# Design review: a nanobody against a Sphingomonas DAGKc domain-containing protein

The target is a DAGKc domain-containing protein from *Sphingomonas* sp.; the name refers to the diacylglycerol kinase catalytic domain, and the sequence may be one domain of the protein. The binder is a nanobody of 120 residues. Both chains are numbered sequentially.

Target sequence: MSKVQRVALLSNPQSAGSIAELPRIRAFCAEHPHVFHYEVEEAGQVGAAMRSIARIRPALLAINGGKTTVEAALTELARLSPVLPPVAVIADGKVDALRRLLERAA

Starting binder sequence: DVQLVESGGGLVQPGGSLRLSCAASGDNINLDLMGWYRQAPGKQRELVATISQSGTAVYADSVKGRFTISRDNAKNTVYLQMNSLRPEDTAVYYCNALEVFIYGPSIEYWGQGTLVTVSS

The two are predicted to dock like this:
Amino acid sequence: MSKVQRVALLSNPQSAGSIAELPRIRAFCAEHPHVFHYEVEEAGQVGAAMRSIARIRPALLAINGGKTTVEAALTELARLSPVLPPVAVIADGKVDALRRLLERAA
Amino acid sequence: DVQLVESGGGLVQPGGSLRLSCAASGDNINLDLMGWYRQAPGKQRELVATISQSGTAVYADSVKGRFTISRDNAKNTVYLQMNSLRPEDTAVYYCNALEVFIYGPSIEYWGQGTLVTVSS
């Protein structure tokens, strides 16, 4: 029997385009229950989000955000877990990028 | 392809110091996180320290105040200065690096390890 691997998605969209795409990301995640979507409004909230993400022990961490969000997430994840999952950035917060990422990781 | 080459391990007395180095080789590499893990006989591998490209460091509680991690981004090299060494620090130390990509999962790289022995 196949195991469904948990995926964590952290969203901190900063551009107008990635913000506009967020409803499509949300709809995608609602149709894919193995994807656990965590939204923050600024980089300062990344630590709390990462504490929640670490508890689910995801097989993949996807990041919808910029360089600062990526660094904050990696730093906090290293504090919380001795083994880091694979990490990927979703280009421009696009739902198609998320879909392709999940297909490649499967 | 990226190779990590560690150096600096050895035998040292309690209270002594060692400095580990790890150089990453490869073309056009961007290592988002570099760090050190260690594994003592009969124990699980554990984090020692990591450092981001911007220089933000994370340390295991057992080494805070004694070990310092640093990196030289131009040389893709990470260093671990280990001071006030204790017998409990005896382990094989592994260099680790993470390269994060757009549209694909990150790649994690590991060195072959360097032995640090702290003994009277």

Nothing here was measured at the bench: the structures, and every effect on binding, are a model's predictions.

In the starting model, the binder's CDR2 lay against a target helix. Thr50 packed on Ala78, Val58 packed on Thr75 and Arg79, and Gln53 and Ser54 hydrogen-bonded to Lys67 and Glu71. CDR3 ran beside the target strand Val87-Ile90. There the backbone of Phe101 paired with that of Val89, and Ser106 held Val87 through both its backbone and its side chain. Val100 and Ile102 added nonpolar packing, and Tyr103 reached Ala91 and Arg104.

Each candidate below was compared with the reference, meaning the best design up to that point.

## 1. Pro105Met

The affinity call for Pro105Met was flat: predicted binding stayed about level with the reference. Pro105, in CDR3, sat in light contact with a largely nonpolar patch of the target that included Leu60, Pro86 and Leu101. Met105 packed more firmly on Leu60, Pro86 and Ala105. A longer nonpolar side chain suits such a patch, but the added contact brought no predicted gain. The reference kept Pro105.

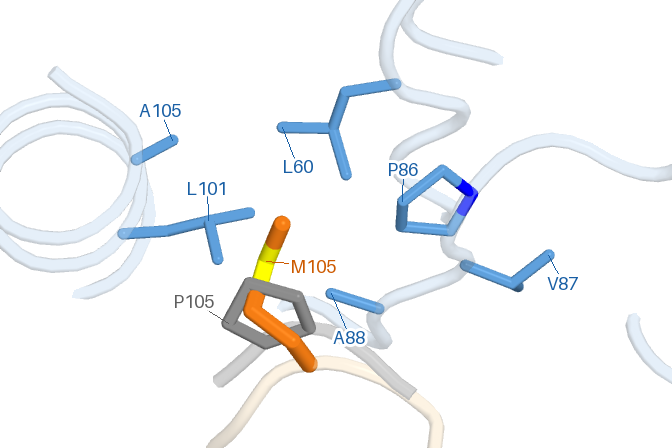
Close-up of Pro105Met, with the old side chain in gray, the new one in orange and target residues Leu60, Pro86, Val87, Ala88, Leu101 and Ala105 in blue. Each close-up shows one of several predicted models, with close polar atoms joined by dashes; the text follows the consensus of the predictions, so the two can differ.

## 2. Gly104Ala

With Gly104Ala on the binder, predicted binding was up on the reference. Residue 104 is in CDR3, where the glycine lightly touched the target's Val87, Ala88, Leu101 and Arg104. Alanine touched the same four residues just as lightly, so the contacts do not account for the gain. One possible reason is that alanine leaves the loop less flexible than glycine does. Ala104 was carried forward into the reference.

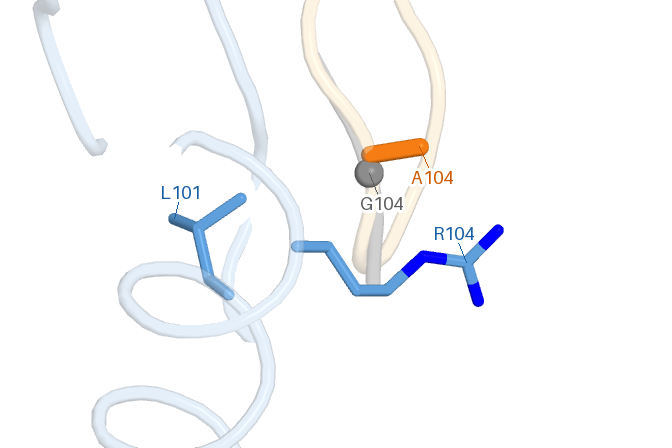
Close-up of Gly104Ala beside target residues Leu101 and Arg104.

## 3. Leu98Trp

Taken alone, the Leu98Trp variant was predicted to bind the target less tightly than the reference. Leu98, early in CDR3, only brushed the target's Leu74 and Leu84. Trp98 packed on both, and binder residues Leu33, Leu47 and Ser52 gained contacts too. Against that, Thr50 lost its packing on Ala78, Val100 its packing on Val87, and Pro105 its packing on Ala105. The likely reading is that the bulky ring displaced contacts worth more than those it made. Leu98 stayed.

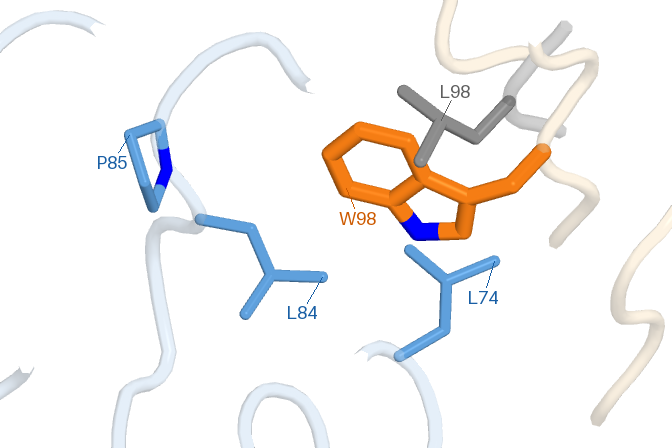
Close-up of Leu98Trp beside target residues Leu74, Leu84 and Pro85.

## 4. Ser106Pro

The affinity call for Ser106Pro was sharply down, with predicted binding far weaker than the reference. Ser106, late in CDR3, paired with Val87 of the target backbone to backbone, added a side-chain hydrogen bond to the Val87 backbone, and packed on the same residue. The model could not place Pro106 reliably, so its contacts cannot be read. Proline has neither a backbone N-H nor a hydroxyl, which probably cost much of this hydrogen bonding. Ser106 was retained.

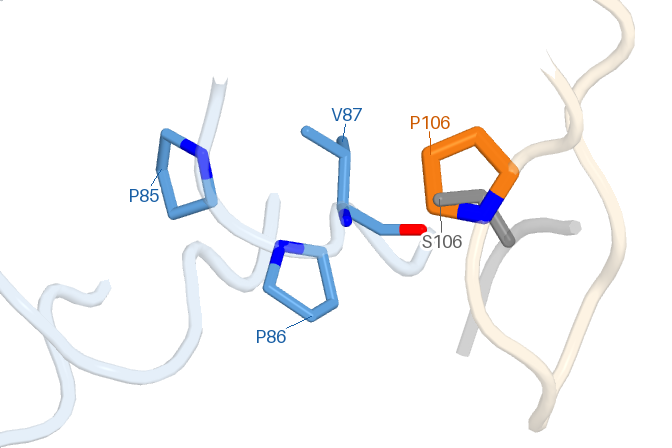
Close-up of Ser106Pro beside target residues Pro85, Pro86 and Val87.

## 5. Thr56Ser

With Thr56Ser on the binder, predicted binding was flat against the reference. Thr56, in CDR2, just reached the target's Thr75, and Ser56 did the same. The two side chains differ by one methyl group and both keep the hydroxyl, so a small effect is unsurprising at such a light contact. Ile102 also picked up packing on Ala91, without a visible benefit. The reference was unchanged.

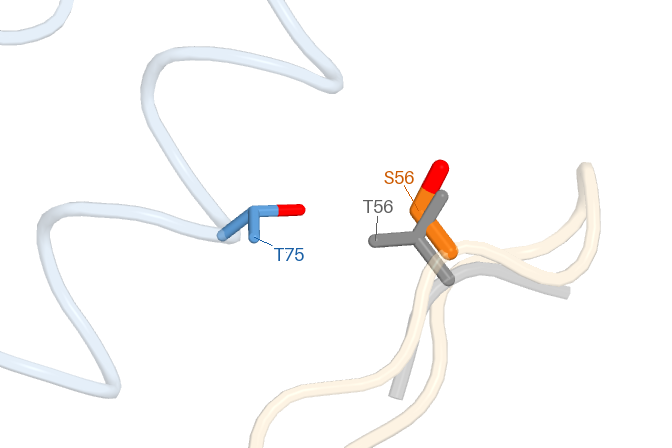
Close-up of Thr56Ser beside target residue Thr75.

## 6. Gln53Tyr

Taken alone, the Gln53Tyr variant was predicted to bind about as tightly as the reference. In this reference model, Gln53 of CDR2 made only slight contact with the target's Glu71, and its earlier hydrogen bond to Lys67 was absent. Tyr53 met Glu71 just as slightly. The aromatic ring found no new partner, which fits the level result. Gln53 stayed.

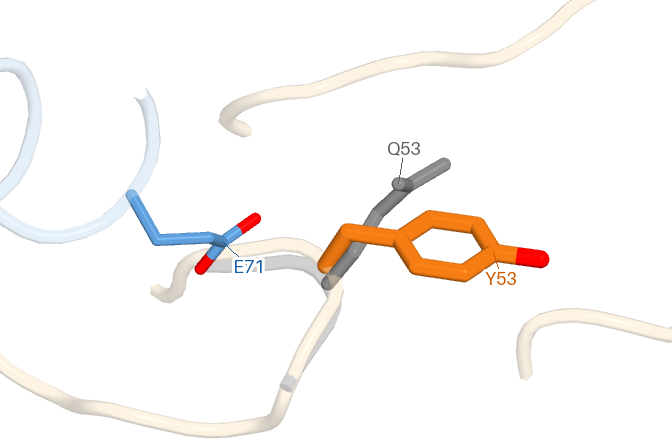
Close-up of Gln53Tyr beside target residue Glu71.

## 7. Phe101Ser

The affinity call for Phe101Ser was down: the model expected weaker binding than the reference. Phe101, in the middle of CDR3, paired with the target's Val89 through its backbone, and Ser101 kept that pairing. The listed contacts therefore do not explain the loss. Phenylalanine's large nonpolar side chain may have helped hold the loop in shape from within the binder, a role serine could hardly fill. Phe101 was kept.

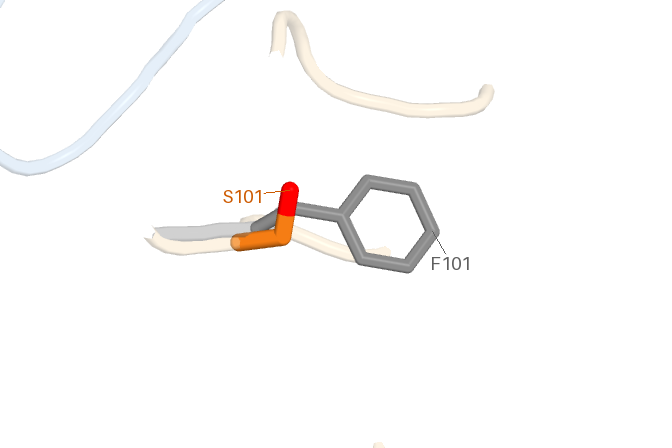
Close-up of Phe101Ser, where no target residue is close enough to be drawn.

## 8. Ser52Val

With Ser52Val on the binder, predicted binding was up on the reference. Ser52, in CDR2, had hydrogen-bonded to the target's Glu71. Val52 gave up that bond and packed on Glu71 instead. Elsewhere, the Gln53 backbone gained a hydrogen bond to Glu71, and Ile102 packed on Ala91. Valine may do better here by covering the nonpolar part of the glutamate side chain while the neighboring backbone serves its charged end. Val52 joined Ala104 in the reference.

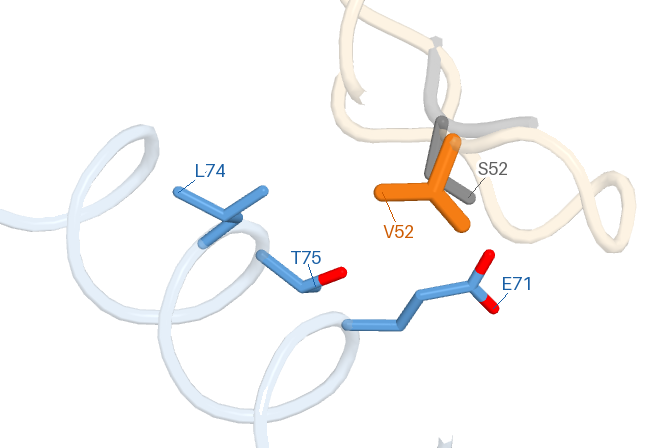
Close-up of Ser52Val beside target residues Glu71, Leu74 and Thr75.

## 9. Ser106Val

Taken alone, the Ser106Val variant was predicted to bind far less tightly than the reference. Val106 kept the backbone pairing with the target's Val87 and still packed on it, but the serine side chain's hydrogen bond to the Val87 backbone was gone. Gln53, Val100 and Ile102 each lost a contact as well, while Leu98 gained packing on Leu84. The missing hydroxyl is the most direct explanation, though the losses elsewhere may have contributed. Ser106 stayed.

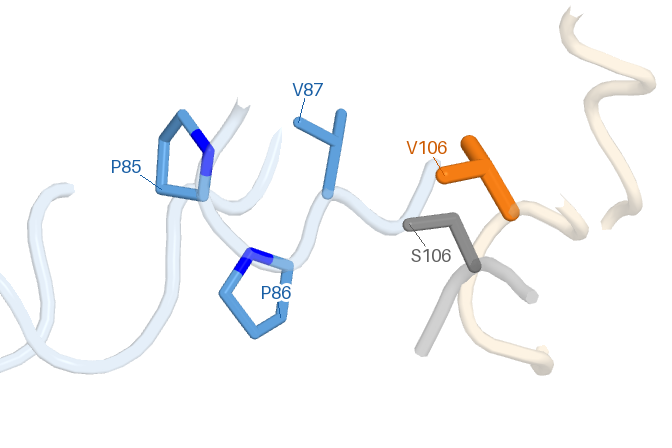
Close-up of Ser106Val beside target residues Pro85, Pro86 and Val87.

## 10. Tyr103Asp

The affinity call for Tyr103Asp was up, with predicted binding better than the reference. Tyr103, in CDR3, held the target's Arg104 through a backbone hydrogen bond. Asp103 kept that bond, added a backbone pairing with Val89, and placed a side-chain hydrogen bond on the backbone of Ala91. Pro105 lost its packing on Leu60. A short, polar side chain that can bond to exposed backbone probably suits this spot better than a large aromatic one. Asp103 was carried forward with Val52 and Ala104.

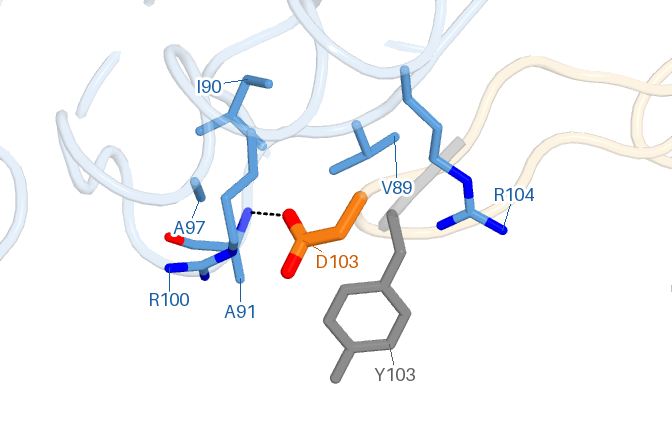
Close-up of Tyr103Asp beside target residues Val89, Ile90, Ala91, Ala97, Arg100 and Arg104.

## 11. Gln53Arg

With Gln53Arg on the binder, predicted binding was flat against the reference. Gln53 now hydrogen-bonded to the target's Lys67 with its side chain and to Glu71 with its backbone. Arg53 kept only the backbone bond, and Leu33 lost its packing on Leu74. Arginine and Lys67 are both positively charged, so losing that bond makes sense, yet the loss had little predicted cost. Gln53 remained.

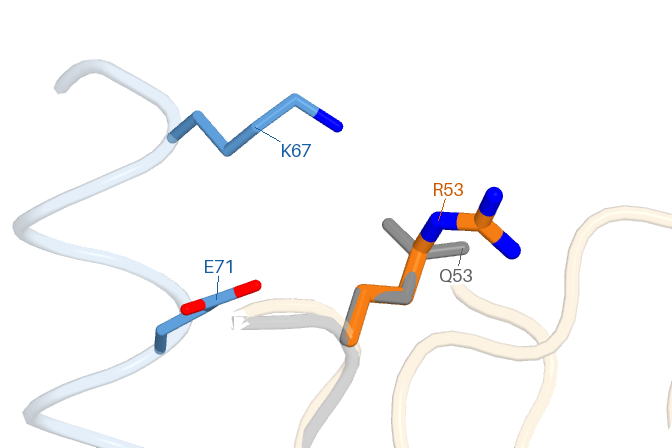
Close-up of Gln53Arg beside target residues Lys67 and Glu71.

## 12. Val52Tyr

Taken alone, the Val52Tyr variant was predicted to bind about as tightly as the reference. Val52 packed on the target's Glu71; Tyr52 covered Glu71 and Leu74. Thr56 gained a hydrogen bond to Glu71 and Leu98 packed on Leu74, but Thr50 lost Ala78 and Gln53 lost both of its hydrogen bonds. Gains and losses may simply have offset each other. The reference kept Val52.

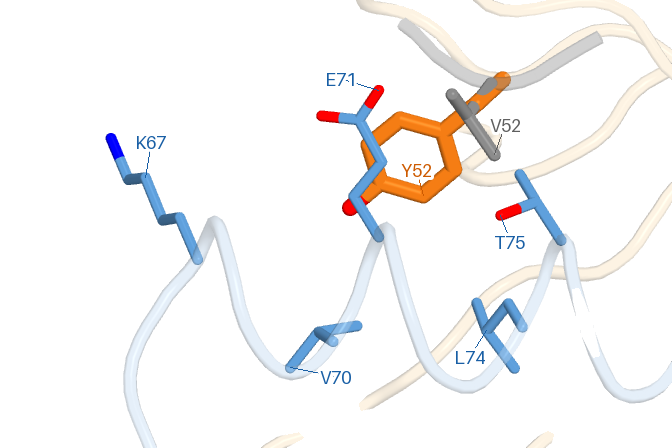
Close-up of Val52Tyr beside target residues Lys67, Val70, Glu71, Leu74 and Thr75.

## 13. Gln53Tyr, on the updated reference

The affinity call for Gln53Tyr was flat again, with predicted binding close to the reference. This time Gln53 had a hydrogen bond to the target's Lys67 to lose, and Tyr53 lost it. The backbone bond to Glu71 survived, while Leu33 no longer packed on Leu74. The surviving backbone bond may matter more than the side chain at this position. Gln53 was retained.

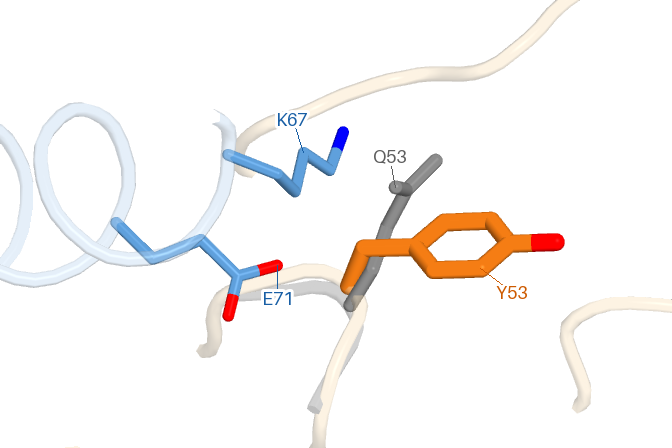
Close-up of Gln53Tyr beside target residues Lys67 and Glu71.

## 14. Gln53Thr

With Gln53Thr on the binder, predicted binding was once more flat against the reference. The shorter Thr53 made no hydrogen bond to the target's Lys67 but kept the backbone bond to Glu71. Asp103 gained packing on Ala91. As with arginine and tyrosine, the bond to Lys67 appeared dispensable. Gln53 stayed in place.

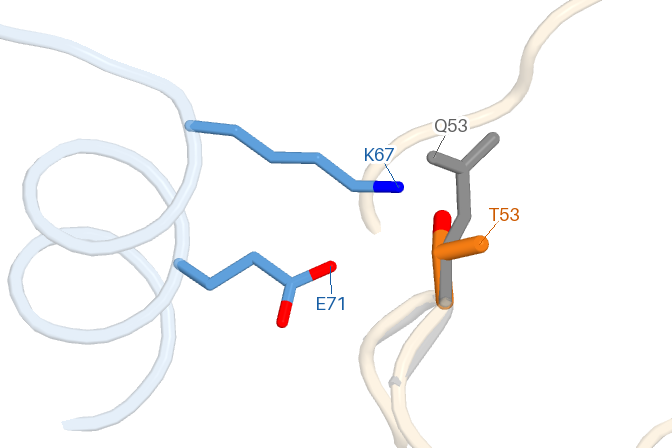
Close-up of Gln53Thr beside target residues Lys67 and Glu71.

## 15. Pro105Gly

Taken alone, the Pro105Gly variant was predicted to bind far less tightly than the reference. Pro105 packed on the target's Leu101, whereas Gly105 only grazed Val87 and Ala88. The Phe101 backbone lost its pairing with Val89, and Leu33 its packing on Leu74; new packing by Val58, Val100 and Asp103 did not make up for this. Glycine has no side chain to cover the patch and is more flexible, which may have loosened the loop. Pro105 was kept.

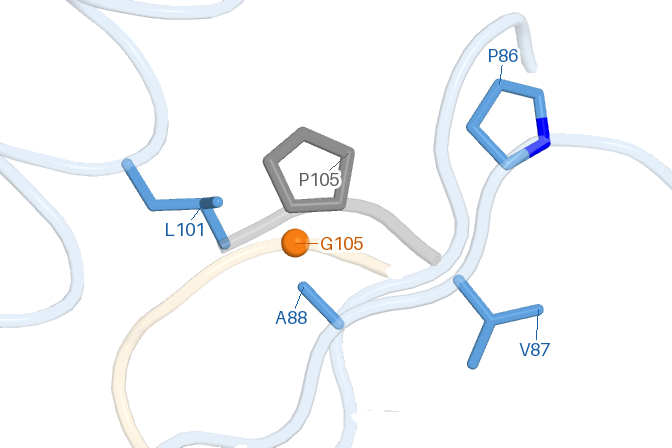
Close-up of Pro105Gly beside target residues Pro86, Val87, Ala88 and Leu101.

## 16. Asp32Asn

The affinity call for Asp32Asn was flat, with predicted binding about equal to the reference. Asp32, in CDR1, lightly touched the target's Lys67, Val70 and Leu74; Asn32 touched only Leu74. The edit removed a negative charge near a lysine, but the contact was slight to begin with, which may be why little changed. Asp32 stayed.

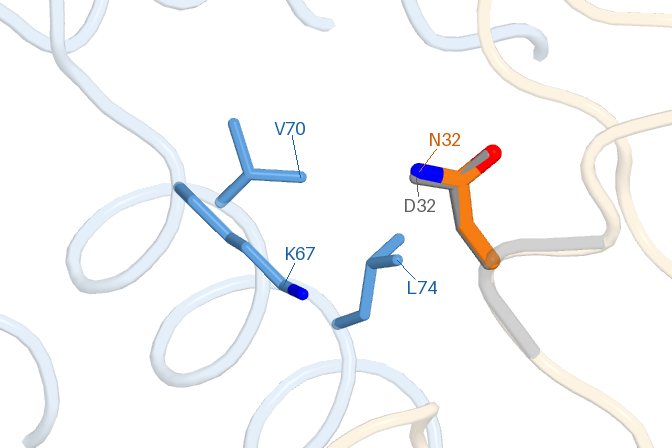
Close-up of Asp32Asn beside target residues Lys67, Val70 and Leu74.

## The resulting design

The best design overall was the reference carrying Gly104Ala + Ser52Val + Tyr103Asp. It was predicted to bind far better than the starting nanobody.

Final binder sequence: DVQLVESGGGLVQPGGSLRLSCAASGDNINLDLMGWYRQAPGKQRELVATIVQSGTAVYADSVKGRFTISRDNAKNTVYLQMNSLRPEDTAVYYCNALEVFIDAPSIEYWGQGTLVTVSS

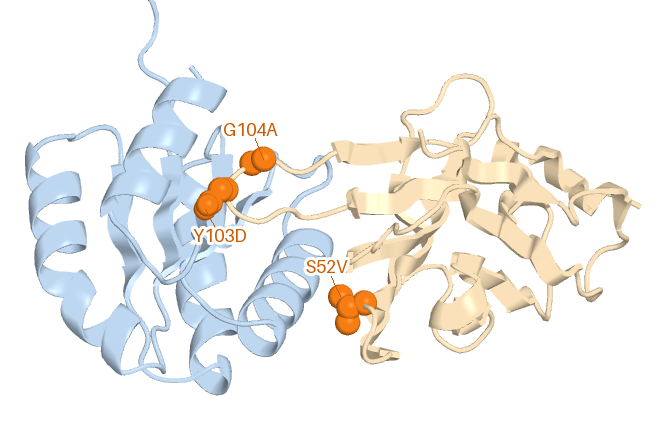
The whole final complex, with the target in pale blue, the binder in pale orange and the side chains that differ from the start as orange spheres.

## What this target wants from a binder

The predictions favor a CDR3 that pairs with the target strand around Val87 and Val89. Position 106 is the most demanding: serine bonds to Val87 through backbone and side chain, and both proline and valine were predicted to be far worse. Position 103 favors a small polar residue, with aspartate reaching the Ala91 backbone. Position 105 needs a nonpolar side chain; proline and methionine were about equal, and glycine was to be avoided. Position 101 favors phenylalanine over serine, and position 104 alanine over glycine, though the contacts explain neither preference.

On the helix, position 52 favors a side chain that packs on Glu71: valine improved on serine, and tyrosine matched valine. Position 53 is tolerant, since arginine, tyrosine and threonine all performed like glutamine. Thr50, Ser54 and Val58 also make contacts here, but they were never varied, so their importance is untested. The conservative edits at positions 32 and 56 changed little.

More contact was not reliably better. Tryptophan at position 98 gained packing yet was predicted to bind less well, so bulk that disturbs neighboring contacts is best avoided.